A phenylalanine on the first strand of archease lay in the middle of the site, its nonpolar ring surrounded by acidic and basic neighbours. This archease, from Sulfolobales, was the target of a 121-residue nanobody. All structures here were modelled, and every effect on binding was a prediction drawn from them rather than a measurement.

Target sequence: MKFEFFDHTADIGVRAFGRTLEEAFENAALAVFEIMTDTSKIEPKREISIEVDGYDLENLLYRWIESLIVYYDTELLIFNQFKVKINGLHLTAKVYGEKFDESRHERRTVVKAMTYHEMSIKENSEVEITFVVDI

Starting nanobody: QVQLQESGGGLVQAGGSLRLSCAASGRIPEGYTMGWFRQAPGTEREFVAAIGLYRGRTYYADSVKGRFTISIDKAKNTVYLQMNSLKPEDTAVYYCAAGVGVYSVSSYFYWGQGTQVTVSS

Computed backbone of the complex, before any changes:
Amino acid sequence: MKFEFFDHTADIGVRAFGRTLEEAFENAALAVFEIMTDTSKIEPKREISIEVDGYDLENLLYRWIESLIVYYDTELLIFNQFKVKINGLHLTAKVYGEKFDESRHERRTVVKAMTYHEMSIKENSEVEITFVVDI
Amino acid sequence: QVQLQESGGGLVQAGGSLRLSCAASGRIPEGYTMGWFRQAPGTEREFVAAIGLYRGRTYYADSVKGRFTISIDKAKNTVYLQMNSLKPEDTAVYYCAAGVGVYSVSSYFYWGQGTQVTVSS
């Protein structure tokens, strides 16, 4: 788990890291679900394919995270494995998890929305992603 | 199951020092934050200091900045709070915690039982 948390008013900020942009996007997604539940208790038994396009890299990140939040909002799906491929501004992914089950999964904080607040993507020797989610 | 156990509390004269320890049993995920909170009678639990486990980034309440230092020994799975220049206002039960935020009590999911620190005039 290559990420850390910081506070932002009443919301939660994520700082995610990776050796590649793809790994950083994967760790950003994992951090979002760690806010909501203990991801070590998720059984990665359902596979969902995701495909998004962005008009820039920040928008690609926004659409990536928002698509996962939408799956939680509409189907109660929670994920703990992410296999991301990025070609330019086109992202495809396979994500793995299961439906939230109150008898097995801890209910922490609901992530209501992805935002552009504090968003930063730095592609140095290590990729660093910063963003804020509304809770 | 993660369990947190504080130690090192006690009675100390104003201007003195104490070092609190928080030993974790079990593995705390590398992306988590470990922190210290304190509570005096009749008050809410307040943030003191925190350290991010991935990069070691530290955070301090304004009231303790420059006097308290948080650190971690990853080999011993233990977080420390070095408290220098103690004041009577620092008197409280000190709690160790682990979670996904920094300043908010509600962002911490694992808590120790607390250790009393009493600073006499």

Residues are numbered sequentially along each chain, not by an antibody scheme. Each candidate was built from, and compared with, the template, meaning the best design up to that point.

## Candidate 1

With Glu30 to Gln and Arg55 to Tyr, the nanobody was expected to be a weaker binder. In the template, Arg55 of CDR2 rested on the target's Phe17 and formed a salt bridge with its Glu126, while CDR1's Glu30 only grazed the target's Met1. No reliable pose emerged. Losing the ion pair was a plausible cause, though two charges were removed together.

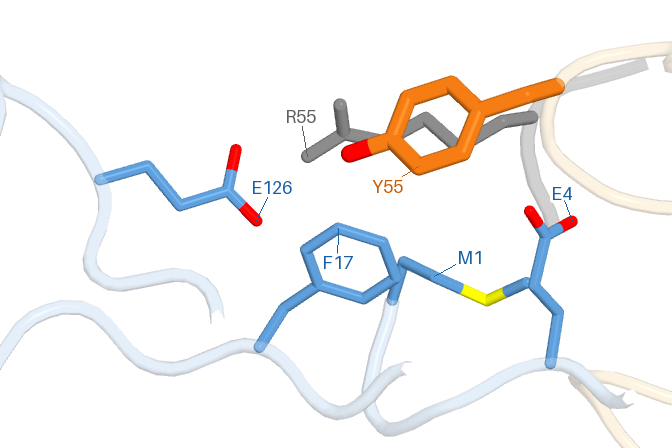
Arg55 to Tyr near the target's Glu4, Phe17 and Glu126, with the old side chain gray, the new one orange and target residues blue. In every panel, a dashed line is a polar contact in that particular model; the discussion ignores those that don't recur across predictions.

## Candidate 2

Arg57 to Gly and Val102 to Ile were predicted to be tolerated, and the template stayed. CDR2's Arg57 had paired with the target's Glu4 while lying near its Arg15, so removing it may have cost an attraction and relieved a repulsion. In CDR3, Ile102 lacked valine's steady backbone hydrogen bond to the target's Asp7. The binder's Arg55 switched from Glu126 to Glu128 and approached Arg15.

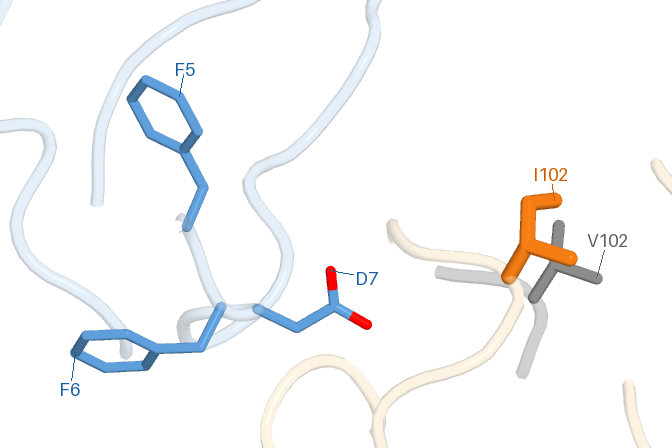
Val102 to Ile beside the target's Phe5, Phe6 and Asp7.

## Candidate 3

Tyr54 to Phe, Arg55 to Phe and Ser104 to Ala were predicted to be damaging. CDR2's Tyr54 had lain against the target's Lys2 and Phe17, and CDR3's Ser104 had brushed its Asp7. The complex could not be modelled with confidence. A ring at binder position 55 might still cover Phe17, but could not supply a salt bridge.

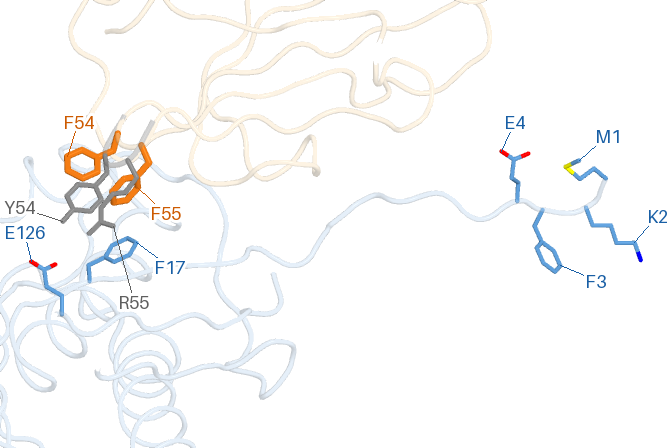
Tyr54 to Phe and Arg55 to Phe near the target's Lys2, Glu4, Phe17 and Glu126.

## Candidate 4

Gly31 to Pro, Tyr32 to Arg and Tyr54 to Phe gave what was expected to be a weaker binder. In CDR1, Gly31 had skimmed the target's N-terminal residues, and Tyr32 had hydrogen-bonded to its Glu34 and Arg108. Proline restricts the backbone, and arginine could repel Arg108, but without a dependable pose neither explanation could be checked.

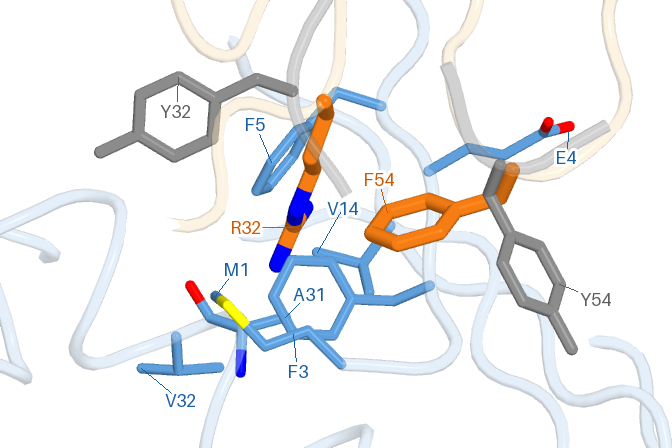
Tyr54 to Phe and Tyr32 to Arg, laid onto the template's pose, with the target's Met1, Phe3, Glu4 and Phe5.

## Candidate 5

The CDR3 replacements Gly101 to Leu and Phe109 to Leu were predicted to be damaging. Gly101 had passed close to the target's Phe5 and Asp7, and Phe109 had leaned on its Arg108. The candidate's placement was uncertain. Leucine may have crowded the first position and been a poor substitute for a flat ring at the second.

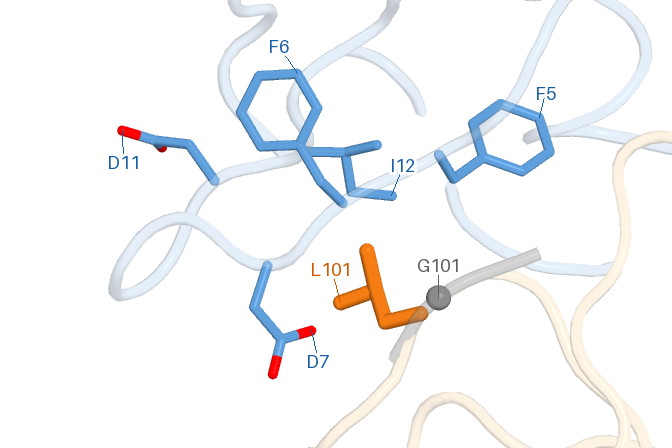
Gly101 to Leu near the target's Phe5, Asp7 and Ile12.

## Candidate 6

A weaker binder was expected from Arg55 to Tyr, Phe109 to Tyr and Tyr110 to Gln. CDR3's Tyr110 had made only glancing contact with the target's Asp38 and Arg108. No convincing pose was found. The loss of charge at binder position 55 was again a suspect, leaving the other two replacements unjudged.

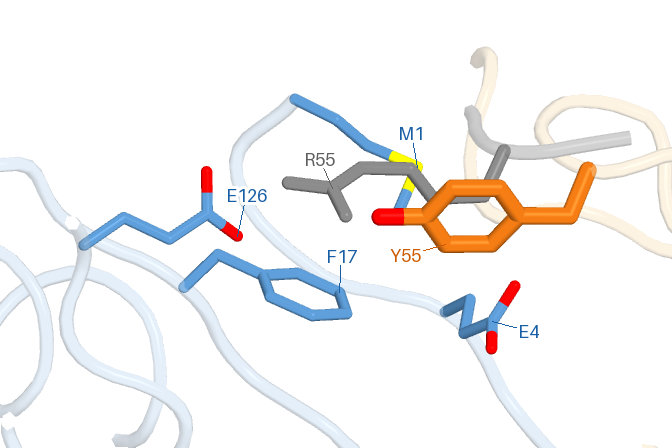
Arg55 to Tyr alongside the target's Met1, Glu4, Phe17 and Glu126.

## Candidate 7

Pro29 to Trp, Tyr32 to Arg and Val102 to His were predicted to be damaging. CDR1's Pro29 had touched the target's Met1, Tyr32 had linked its Glu34 and Arg108, and Val102 had held its Asp7 through the backbone. With all three disturbed and no trustworthy pose, the contacts could not single out a cause.

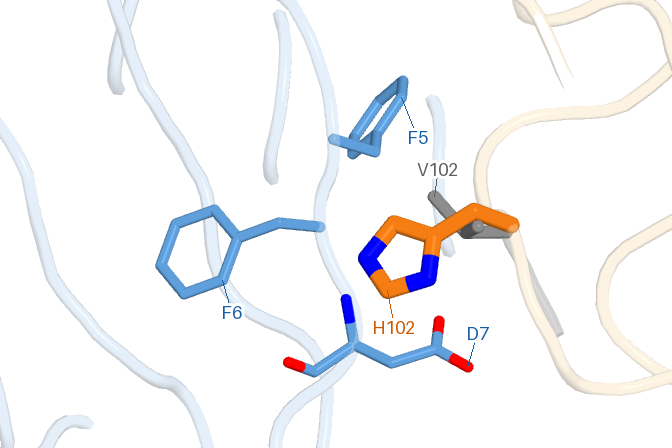
Val102 to His, laid onto the template's pose, beside the target's Phe5, Phe6 and Asp7.

## Candidate 8

Val100 to Ile and Tyr103 to Arg, both in CDR3, were expected to make a much stronger binder, which became the template. Ile100 kept valine's contact with the target's Phe5 and also reached its Ile35. Arg103 retained the backbone hydrogen bond to the target's Asp7 but lost tyrosine's packing there. Added nonpolar contact or a positive charge near an acidic loop might have helped, although no salt bridge appeared and neither replacement was tested alone.

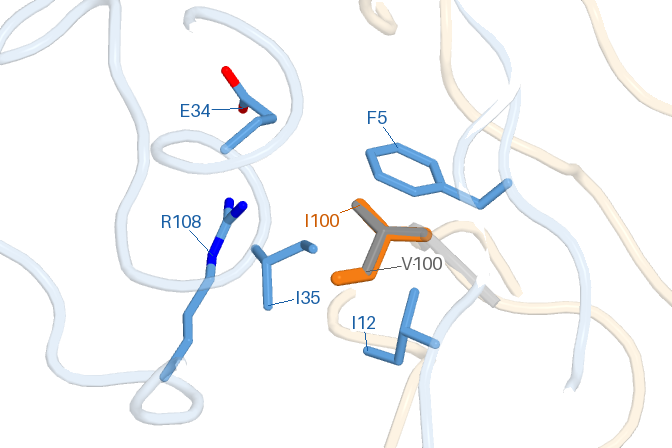
Val100 to Ile among the target's Phe5, Ile12 and Ile35.

## Candidate 9

Arg55 to Gln, Tyr59 to Phe and Val102 to Leu were predicted to be severely damaging. CDR2's Tyr59 had been marginal, just reaching the target's Phe5 and Arg15. No reliable complex resulted. Glutamine is long and polar but cannot reproduce arginine's ion pair with the target's Glu126, and leucine may have unsettled the backbone bond to its Asp7.

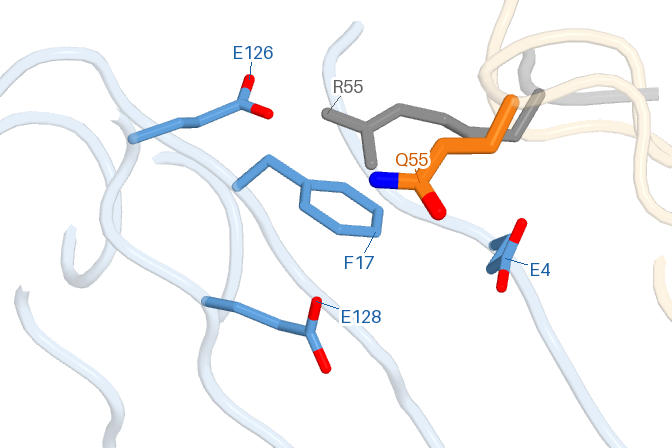
Arg55 to Gln near the target's Glu4, Phe17, Glu126 and Glu128.

## Candidate 10

The candidate with Tyr32 to Arg, Arg57 to Ser and Ile100 to Val was expected to be a far weaker binder. Arg32 formed a salt bridge with the target's Glu34 but sat near its Arg108. Ser57 offered the target's Glu4 only a hydrogen bond, while Val100 still touched its Phe5 and Ile35. The binder's Val102 and Arg103 both lost their backbone bonds to the target's Asp7, suggesting a slipped CDR3 for which a new Arg103–Asp7 salt bridge did not compensate.

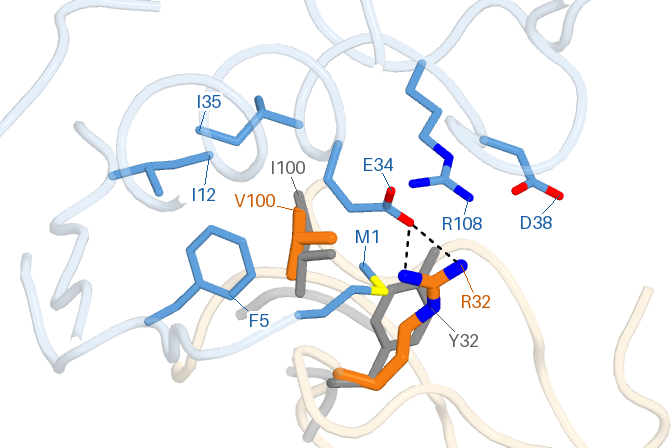
Ile100 to Val and Tyr32 to Arg with the target's Phe5, Glu34, Ile35 and Arg108.

## Candidate 11

Gly31 to Phe with Phe109 to Met was predicted to be highly damaging, and the pose became uncertain. Gly31 had sat close to the target's Phe3, Glu4 and Phe5, where a bulky ring may not have fitted. Methionine also removed the aromatic face that had met the target's Arg108.

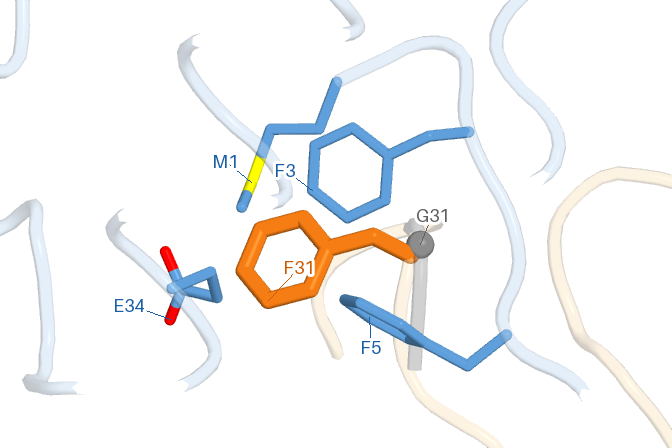
Gly31 to Phe, laid onto the template's pose, near the target's Met1, Phe3, Phe5 and Glu34.

## Candidate 12

A much weaker binder was expected from Arg55 to Thr, Phe109 to Leu and Tyr110 to Pro. The model gave no dependable placement. Threonine lacked the reach and charge to pair with the target's Glu126, both rings near its Arg108 were gone, and proline may have distorted the base of CDR3.

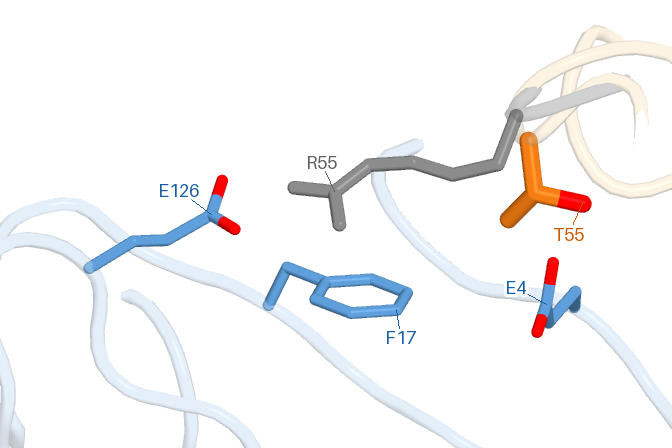
Arg55 to Thr, laid onto the template's pose, near the target's Glu4, Phe17 and Glu126.

## Candidate 13

Val102 to Ile, Ser104 to Arg and Ser107 to Val, all in CDR3, were predicted to be advantageous and were carried forward. Where serine had scarcely met the target, Arg104 hydrogen-bonded to the backbone of its Thr9, Ala10 and Asp11 and lay against Ala10. Arginine's several donors suit such a loop, making this a likely but unproven source of the gain. Ile102 kept the backbone bond to the target's Asp7 and added packing, and Val107 just reached its Ile12. The binder's Arg55 traded Glu126 for Glu4, near Arg15.

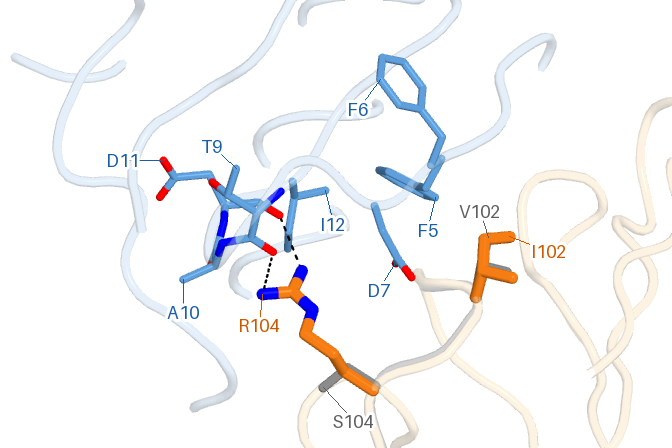
Ser104 to Arg and Val102 to Ile by the target's Asp7, Thr9, Ala10 and Asp11.

## Candidate 14

With Tyr32 to Phe, Arg55 to Lys and Phe109 to Tyr, the nanobody was expected to be a stronger binder and took over as the template. Phe32 gave up hydrogen bonds to the target's Glu34 and Arg108 and instead packed against its Phe5 and Arg108. Lys55 stayed on the target's Phe17, paired with its Glu126 rather than Glu4, and avoided its Arg15. Tyr109 kept its contact with Arg108 and added a hydrogen bond to the target's Thr109. Any of these could have contributed.

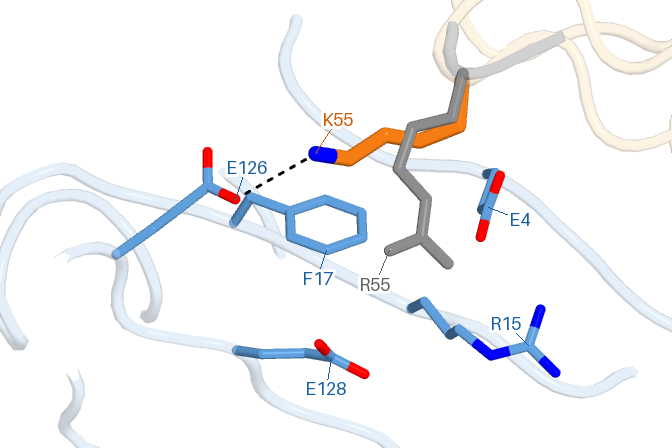
Arg55 to Lys among the target's Glu4, Arg15, Phe17 and Glu126.

## Candidate 15

Gly31 to Leu, Gly101 to Ser and Arg104 to Leu were predicted to be very damaging, leaving no credible pose. In this template Arg104 had a salt bridge to the target's Asp7 as well as its bonds to the loop backbone, none of which a leucine side chain could make. Enlarging two glycines close to the target may have added strain.

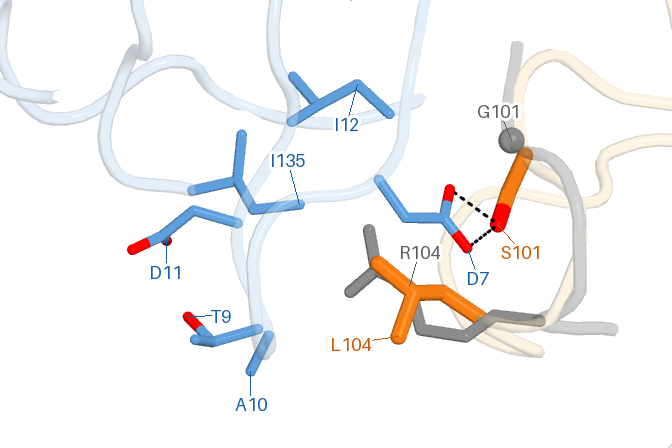
Arg104 to Leu and Gly101 to Ser near the target's Asp7, Thr9, Ala10 and Asp11.

## Candidate 16

Tyr54 to Gln, Ile100 to Leu and Tyr109 to Leu were expected to yield a far weaker binder. Gln54 left the target's Lys2 and Phe17 for its Met1. Leu109 still met the target's Arg108 but lost the bond to its Thr109, and the binder's Phe32 also lost contact with Arg108. Leu100 kept all of isoleucine's partners, so the two missing rings were the likelier cause.

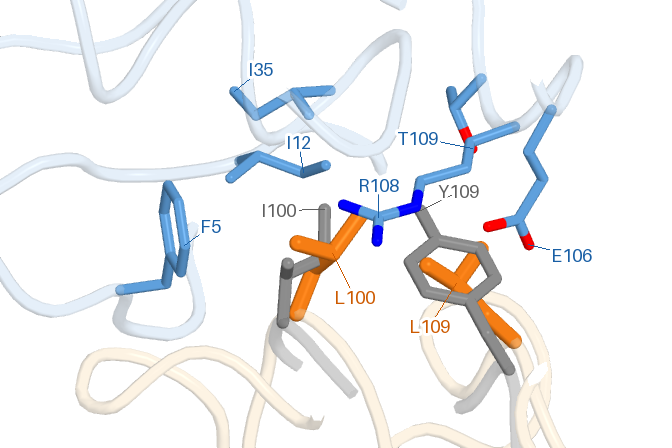
Ile100 to Leu and Tyr109 to Leu with the target's Phe5, Ile12, Ile35, Arg108 and Thr109.

## Candidate 17

Two reversions, Lys55 to Arg and Ile100 to Val, were predicted to be advantageous and were kept. Arg55 remained on the target's Phe17 and exchanged its Glu126 for Glu4, close to Arg15. Val100 touched the target's Phe5 but no longer its Ile12 or Ile35. The binder's Arg57 lost its salt bridge to Glu4, and Arg104 its bond to Thr9. These contacts did not explain the gain, but the result suggested that isoleucine at position 100 was dispensable.

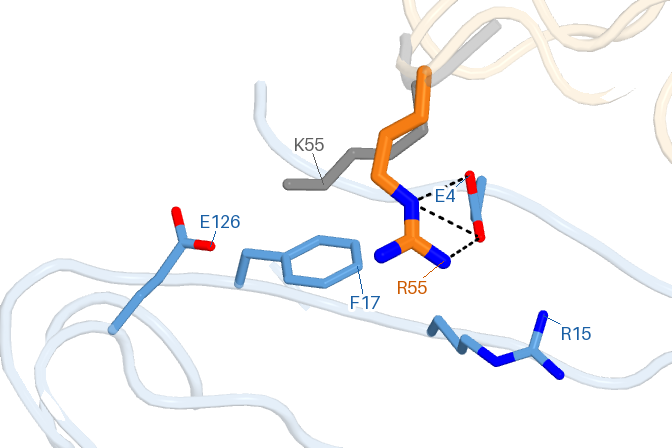
Lys55 to Arg among the target's Glu4, Arg15, Phe17 and Glu126.

## The resulting design

Candidate 17 was the best overall, with a confidently modelled interface, and was expected to be a much stronger binder than the starting nanobody. It differed from the start at Phe32, Ile102, Arg103, Arg104, Val107 and Tyr109.

Final nanobody: QVQLQESGGGLVQAGGSLRLSCAASGRIPEGFTMGWFRQAPGTEREFVAAIGLYRGRTYYADSVKGRFTISIDKAKNTVYLQMNSLKPEDTAVYYCAAGVGIRRVSVYYYWGQGTQVTVSS

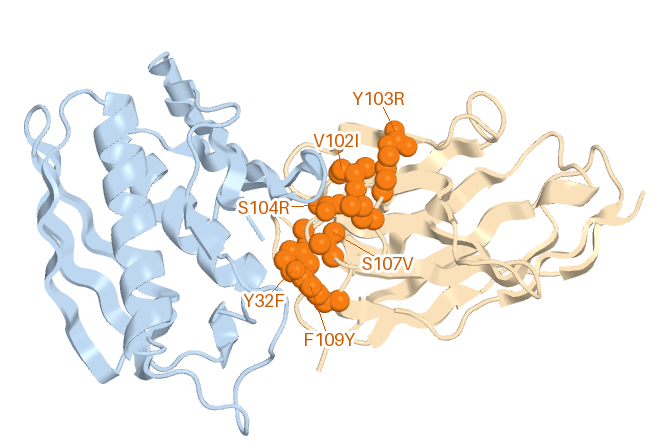
The final complex, with the target pale blue, the binder pale orange and side chains that differ from the start as orange spheres.

Although no replacement was tested alone, the predictions favoured a CDR3 held against the target's Asp7 by backbone hydrogen bonds from positions 102 and 103, with isoleucine and arginine there in the best design. They favoured arginine at binder position 104 for the backbone of the target's Ala10 and Asp11. The target's Phe5 suited valine or isoleucine at position 100 and phenylalanine at 32, and its Ile12 was met by valine at 107.

On one flank, the predictions favoured tyrosine at binder position 54 and a long, positive side chain at 55, covering the target's Phe17 and reaching its Glu4 or Glu126. On the other, they favoured aromatic rings at binder positions 32, 109 and 110 around the target's Arg108, with Tyr109 bonding to its Thr109 and Ile35 and Tyr110 to its Glu106 and Arg108.

The features to avoid, present only in candidates predicted to bind more weakly, were a neutral residue at binder position 55, arginine at 32, a nonaromatic residue at 109 and anything larger than glycine at 31 or 101.